# A nanobody against an ASCH domain-containing protein from Planctomycetia

The target ASCH domain-containing protein: MKALSIRQPWAELILLGHKTIEVRSKRTHLRERVFIYAGLNRIEPAEEARIAQEYGIDVNGLPRGVLVGTVKIEGCLPLKEDDSQAACFKITETHGFYAWLLARPERAENLLKPKNQPQPMFFNPF

The starting nanobody, numbered sequentially along the chain: QVQLVESGGGLVQTGGSLRLSCAASGRTSSIYAMGWFRQAPGKEREFVSSIKLGGGSTFYANSVKGRFTISRDNAKNTVYLQMNSLKAEDTAVYYCAALEDPSLPVFYLQLYDYWGQGTQVTVSS

Modelled complex:
């Protein structure tokens, strides 16, 4: 099973079912369940604070550097302006961008570190 | 990790020019793109410009096209924003940011990995 690298708090929003798309500049033909690898990098501090307040999340306590769960990639569509709610942030530029459709998130029972070095997009964790 | 340090901000009259610099240090080989965002008082931070480091492709917000030019000096791990024909509306704190993942759009602040502390640009009439 491949892993997809996603920074917190976006990874937690996927696991909670709030974030149902990933905004990407590339299409994907992958139609399988993937691990969610929560990256080590923090996002812009004001955006992190917005998400903490809007969704009621303790962003400082979120697991990082580990496989936090799994999600099914079910599709890939052109990004649309009304995808903001599904992305959990405001969409203003859509041309040449894609929504990767995410379904049936499953939280990990045990937080495992990948065996292999994480990569920015997809990688094999074991 | 990557650290970003902006410089070149200041006070300038309408119609004037400034050149901003952003020096990257640390694991700079992992950076895919660098960009500039700005935040005026009481407003949300917004995209200004970005450059992909591998091919030199450049991107601009509509409000700055034709007036601002982004460039990179690979040897110095530095990006520049040349700002010409400055307007009062360009008054903001300008932030440098860096993006590692080549599959992410360069326009969205939400997707950037590293941020500088910002440099103030003030355009007086």
């Amino acid at each position: 099973m491949k892993a997809l690298s996603i920074r917190q708090p976006w990874a937690e929003l996927i696991l909670l079912g709030h974030k149902t798309i990933e905004v990407r500049s590339k299409r994907t033909h992958l139609r399988e369940r993937v691990f969610i690898y929560a990256g080590l990098n923090r996002i812009e501090p004001a955006e992190e604070a917005r998400i903490a307040q809007e969704y009621g999340i303790d962003v400082n306590g979120l697991p990082r550097g580990v496989l936090v769960g799994t999600v099914k990639i079910e599709g890939c569509l052109p990004l649309k302006e009304d995808d903001s709610q599904a992305a959990c942030f405001k969409i203003t530029e859509t041309h040449g961008f894609y929504a990767w459709l995410l379904a049936r998130p499953e939280r990990a029972e045990n937080l495992l570190k990948p065996k292999n070095q994480p990569q920015p997009m997809f990688f094999n964790p074991f | 990790q990557v650290q970003l340090v902006e410089s070149g901000g200041g006070l300038v009259q309408t119609g004037g020019s400034l050149r901003l610099s952003c020096a990257a240090s640390g694991r700079t080989s992992s950076i895919y793109a660098m960009g500039w965002f700005r935040q005026a008082p009481g407003k949300e931070r917004e995209f200004v410009s970005s450059i992909k480091l591998g091919g030199g492709s450049t991107f601009y917000a509509n409000s700055v096209k034709g007036r601002f030019t982004i460039s990179r000096d690979n040897a110095k791990n530095t990006v520049y924003l040349q700002m010409n024909s400055l307007k009062a509306e360009d008054t903001a704190v300008y932030y440098c940011a860096a993006l590692e993942d080549p599959s992410l759009p360069v326009f969205y602040l939400q997707l950037y990995d590293y941020w500088g502390q910002g440099t103030q640009v003030t355009v007086s009439s």

All structures here were computed, and every outcome was judged from their modelled interfaces rather than measured.

## CDR3 along the target's Arg24 to Lys26

The first trial put phenylalanine in place of Leu104 and leucine in place of Pro105 in the nanobody's CDR3. Leu104 had rested on the target's Arg24, and Pro105 against Val23, Arg24, Ser25 and Phe97. Predicted affinity decreased sharply, and no reliable binding arrangement emerged. Added bulk or the loss of proline's backbone constraint may have unsettled the loop.

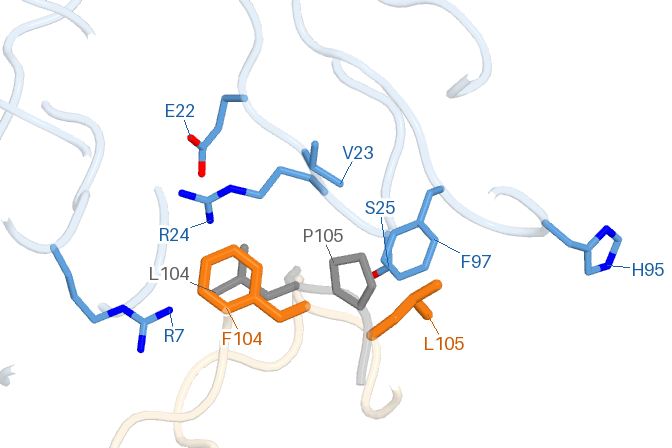
Phenylalanine in place of Leu104 and leucine in place of Pro105 near target Val23, Arg24 and Phe97, with old side chains gray, new ones orange and target residues blue. Dashes in these pictures mark polar contacts in a single prediction; the text goes by what most predictions agree on, which may be fewer bonds.

Next came aspartate in place of Pro102 and tryptophan in place of Leu109. The proline had only grazed the target's Ser25, Lys26 and Pro120, and the leucine Glu44 and Glu47. Predicted binding was stronger, and this design became the current lead. Asp102 formed a salt bridge with Lys26 and a backbone hydrogen bond to Ser25, while Trp109 lay against both glutamates. Complementary charge and broader packing probably outweighed two hydrogen bonds lost elsewhere, though neither mutation was tested alone.

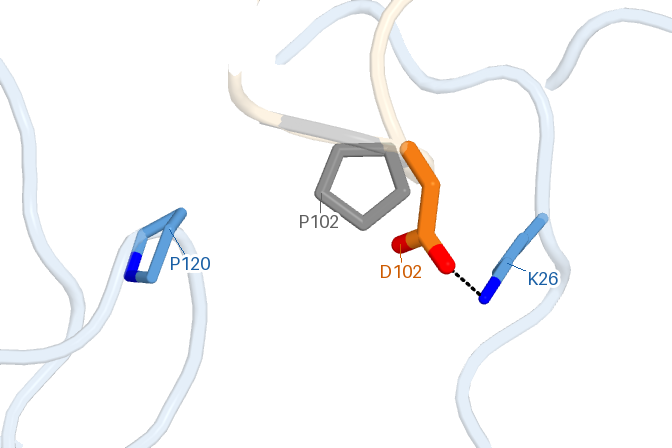
Aspartate in place of Pro102, beside target Lys26 and Pro120.

The third trial combined alanine in place of Ser103 with glutamate in place of Asp113. Ser103 had hydrogen-bonded to the target's Arg24 and, through the backbone, Ser25, while touching Lys26 and Met121; Asp113 had a salt bridge to Arg7. The variant was inferior by the score. Ala103 lost the Arg24 bond, and the longer Glu113 merely leaned on Arg7, so either missing polar contact could have been responsible.

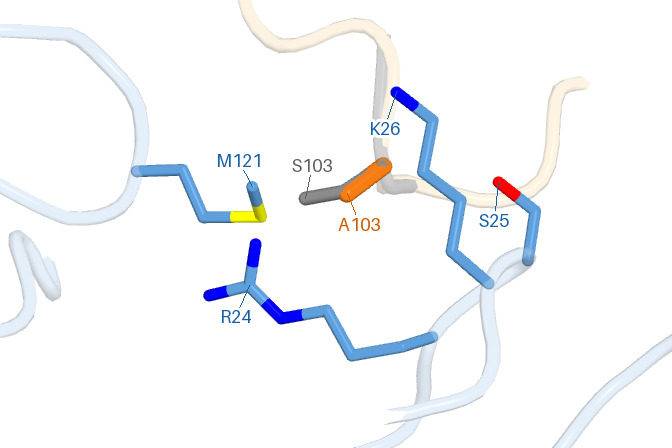
Alanine in place of Ser103, among target Arg24, Ser25, Lys26 and Met121.

Tyrosine in place of Ser103, the Arg24 partner, was then paired with leucine in place of Trp109, which had covered the target's Glu44 and Glu47. Predicted binding was much weaker. Tyr103 reached the target's Trp100 but gave up the Arg24 bond, and Leu109 scarcely met Glu44. The new aromatic contact apparently could not repay those losses.

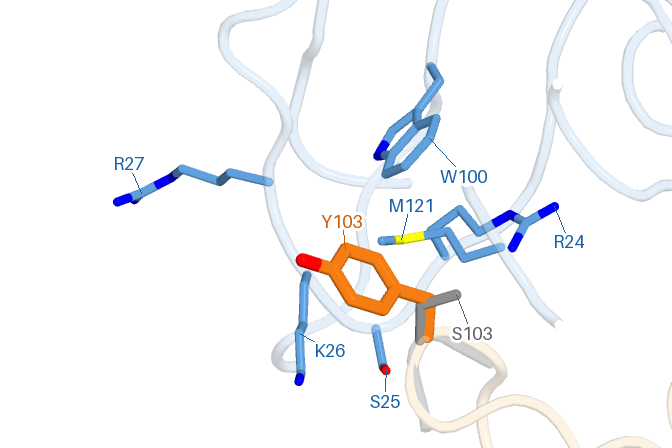
Tyrosine in place of Ser103, with target Arg24, Lys26, Trp100 and Met121.

## Around the target's Phe97, Arg7 and Ser25

Leucine in place of Trp109 was tried again, now with histidine in place of Tyr108. That tyrosine had nestled against the target's Phe89, Ile91, Glu93 and Phe97 and hydrogen-bonded to the backbone of Thr92 and Glu93. The result was far inferior by the score. His108 kept those contacts, whereas Leu109 had no lasting partner. This suggested that tryptophan's reach mattered, although the smaller, more polar histidine may also have suited its greasy surroundings less well.

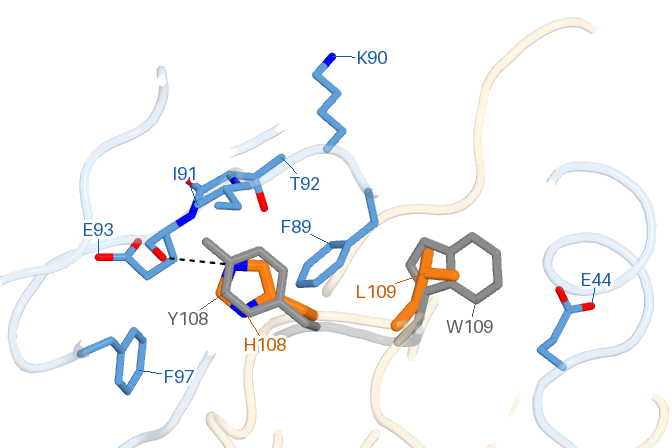
Histidine in place of Tyr108 and leucine in place of Trp109, near target Glu44, Phe89, Ile91 and Phe97.

The sixth trial placed lysine in place of Leu104 and valine in place of Pro105, both former packing partners of the target's Arg24. Predicted affinity decreased greatly. Lys104 brought a positive charge close to the target's Arg7, a likely repulsion, and Val105 lacked proline's contact with Val23.

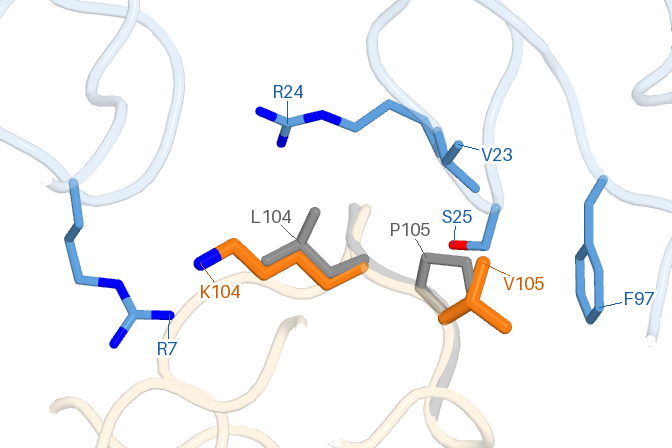
Lysine in place of Leu104 and valine in place of Pro105, near target Arg7, Val23, Arg24 and Phe97.

Threonine in place of Ser103, beside the target's Arg24 and Lys26, came with asparagine in place of Gln110, which had touched Trp10, Glu47 and Phe89. Conservative as both mutations were, predicted binding was far weaker. Thr103 retained the hydrogen bonds but lost contact with Lys26, and Asn110 even added a bond to Glu47. The contacts did not explain so large a drop.

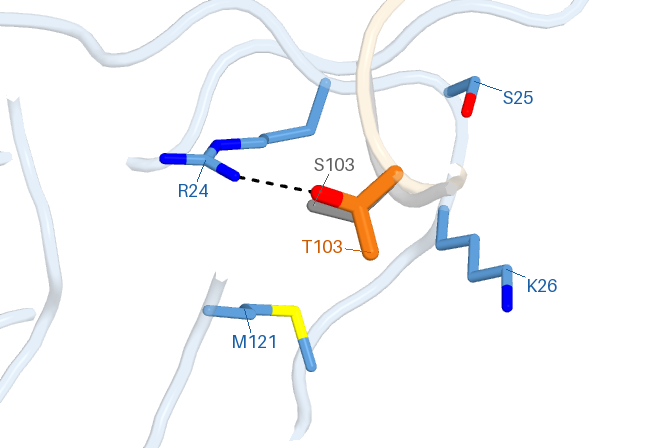
Threonine in place of Ser103, alongside target Arg24, Ser25, Lys26 and Met121.

The eighth trial used tyrosine in place of Leu104 and asparagine in place of Asp113, which had engaged the target's Arg24 and Arg7, respectively. Predicted affinity was essentially unchanged, and the current lead was kept. Tyr104 still packed against Arg24 and added hydrogen bonds to it and Glu22, while Asn113 lost the salt bridge. Gain and loss may have cancelled; in any case, position 104 could accommodate a ring.

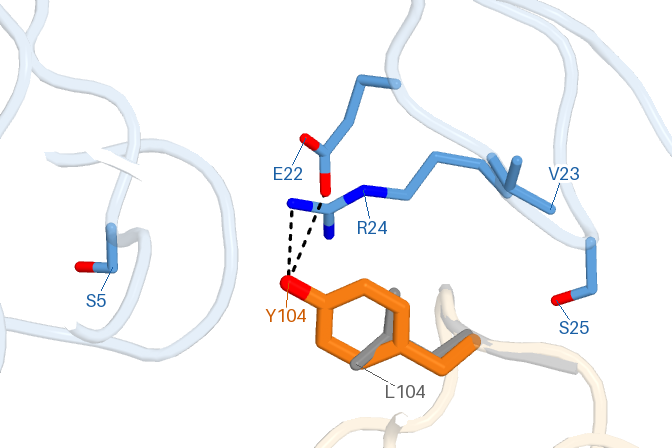
Tyrosine in place of Leu104, next to target Glu22 and Arg24.

Tryptophan in place of Asp102 and phenylalanine in place of Ser103 followed, replacing the polar partners of the target's Lys26 and Arg24. Predicted affinity fell steeply. Both rings found packing, including against Met121, but the Lys26 salt bridge and Arg24 hydrogen bond vanished, as did the nanobody's Asp101 salt bridge to Arg24. This basic patch seemed to prefer polar partners to hydrophobic bulk.

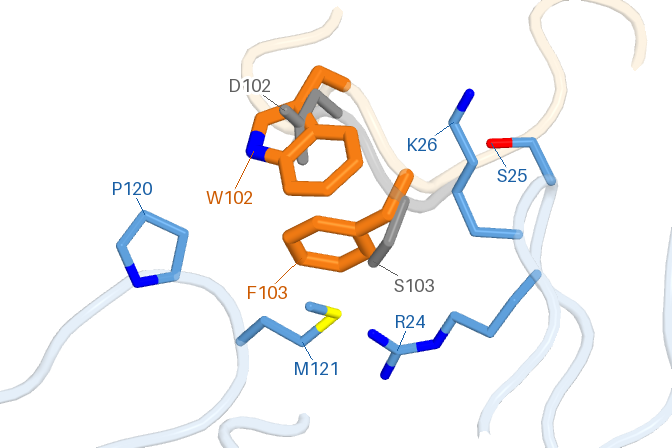
Tryptophan in place of Asp102 and phenylalanine in place of Ser103, by target Arg24, Lys26, Pro120 and Met121.

## CDR2 and the length of CDR3

The tenth trial introduced serine in place of Gly55, a CDR2 residue with no persistent target contact, and isoleucine in place of Phe107, which had lain against the target's Glu93 and Phe97. Predicted affinity increased, and this design, retaining Asp102 and Trp109, became the current lead. Ser55 remained unengaged, Ile107 kept the same partners, and neighbouring Tyr108 stopped packing against Glu93. A better fit or a steadier loop was possible, but the contacts gave no clear reason.

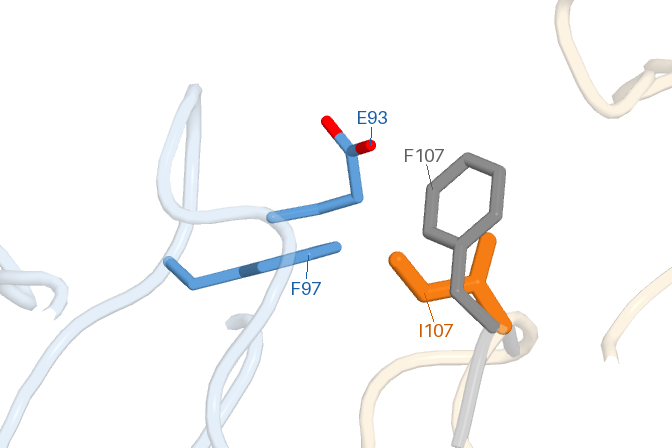
Isoleucine in place of Phe107, against target Glu93 and Phe97.

On this background, arginine in place of Ser103 and phenylalanine in place of Asp113 changed the residues bonded to the target's Arg24 and Arg7. The design was markedly inferior by the score. Both of those interactions disappeared, although Phe113 packed against Arg7 and Asn41, and the nanobody's Asp102 lost its bridge to Lys26. A long cation was probably ill suited to an already positive patch.

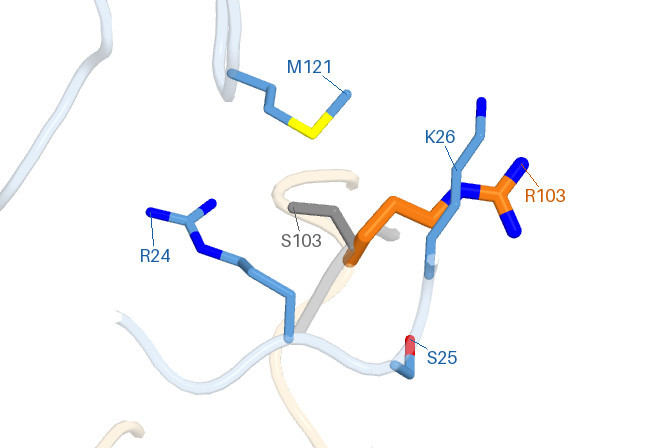
Arginine in place of Ser103, amid target Arg24, Ser25, Lys26 and Met121.

Next were tryptophan in place of Ile107 and phenylalanine in place of Tyr108. Both original residues had touched the target's Phe97, and the tyrosine had also bonded to the Thr92 and Glu93 backbone. Predicted binding was much weaker, with no trustworthy placement of the nanobody. Tryptophan may have crowded the site, and phenylalanine offered no side-chain hydrogen-bonding group.

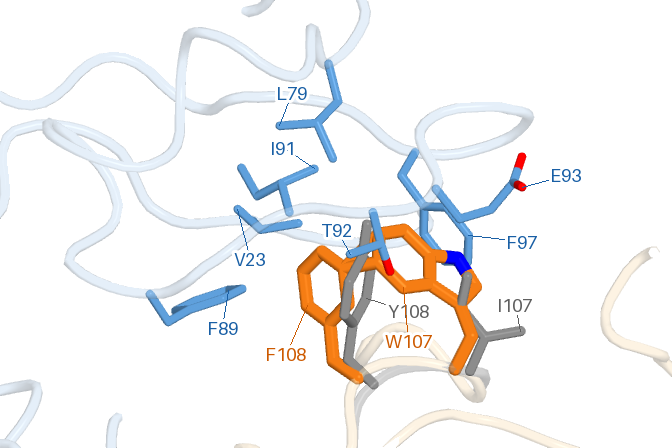
Tryptophan in place of Ile107 and phenylalanine in place of Tyr108, near target Phe89, Thr92, Glu93 and Phe97.

The thirteenth trial put glycine in place of Asp101 and proline in place of Ser103. Asp101 had formed a salt bridge with the target's Arg24 and touched Pro120, while Ser103 had hydrogen-bonded to the same arginine. Predicted affinity decreased. Gly101 only brushed Pro120, and Pro103 kept the Ser25 backbone bonds but simply packed against Arg24. Removing both polar partners from that arginine was the likely cost.

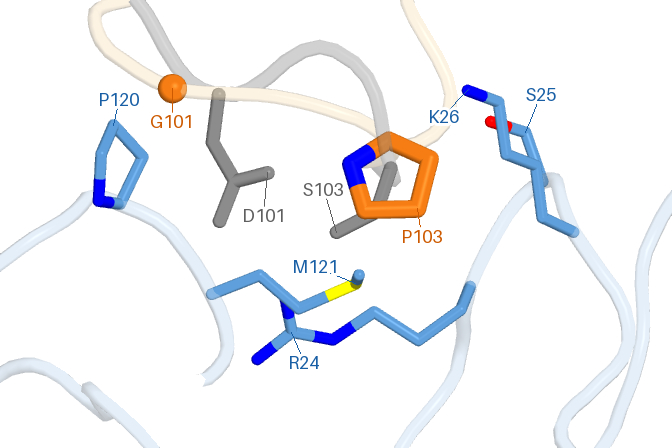
Glycine in place of Asp101 and proline in place of Ser103, around target Arg24, Ser25 and Pro120.

Proline in place of Tyr108 was then combined with arginine in place of Tyr112. The first tyrosine had packed against the target's Phe89, Ile91 and Phe97; the second had a backbone hydrogen bond to Arg7. The pair was far inferior by the score and yielded no dependable complex. Losing the ring at 108, or adding positive charge near Arg7, could have accounted for it.

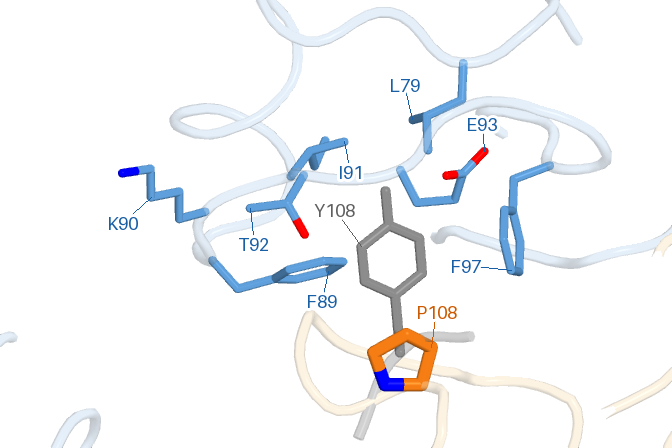
Proline in place of Tyr108, facing target Phe89, Ile91 and Phe97.

The fifteenth trial tested phenylalanine in place of Pro105, which had sat against the target's Val23 to Ser25 and Phe97, with glutamate in place of Asp113, the Arg7 partner. Predicted affinity decreased drastically, and the binding arrangement became uncertain. Glu113 had earlier accompanied a milder loss, so suspicion fell mainly on exchanging a compact proline for a bulky ring.

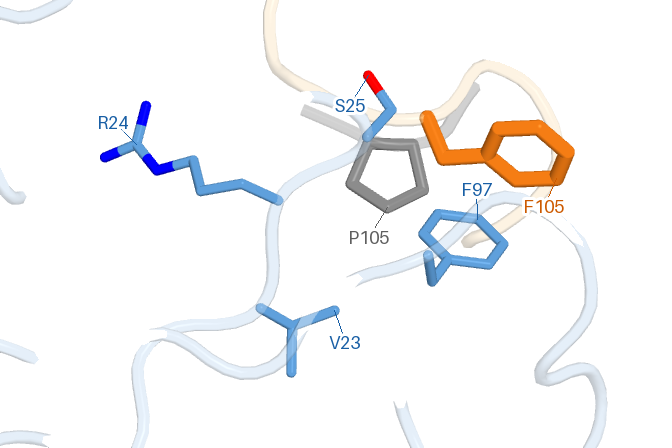
Phenylalanine in place of Pro105, near target Val23, Arg24, Ser25 and Phe97.

## The complete interface

The best design came from the tenth trial and carried Ser55, Asp102, Ile107 and Trp109. Its interface was confidently modelled, and its predicted binding was far stronger than that of the starting nanobody.

Final sequence: QVQLVESGGGLVQTGGSLRLSCAASGRTSSIYAMGWFRQAPGKEREFVSSIKLGSGSTFYANSVKGRFTISRDNAKNTVYLQMNSLKAEDTAVYYCAALEDDSLPVIYWQLYDYWGQGTQVTVSS

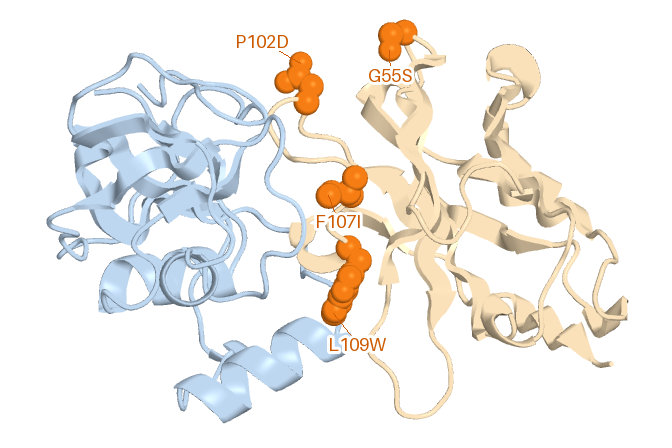
The final complex, with the target pale blue, the nanobody pale orange and side chains that differ from the start as orange spheres.

The predictions favored an interface carried by CDR3, although paired mutations left individual contributions uncertain. The target's Arg24 to Lys26 stretch was best met by acidic residues at nanobody positions 101 and 102, a small serine at 103, leucine or perhaps tyrosine at 104, and proline at 105. Around the target's Phe97, the models preferred isoleucine at 107 and tyrosine at 108, which offered both packing and hydrogen bonding. Tryptophan at 109 covered the target's Glu44 and Glu47, with glutamine at 110 against Trp10 and Phe89. Aspartate at 113 complemented the target's Arg7, though asparagine was tolerated alongside Tyr104.

The predictions argued against positive charges near the target's Arg7, Arg24 and Lys26, and against shrinking the nanobody's Trp109. They also disfavored every design that replaced its Ser103, Pro105 or Tyr108.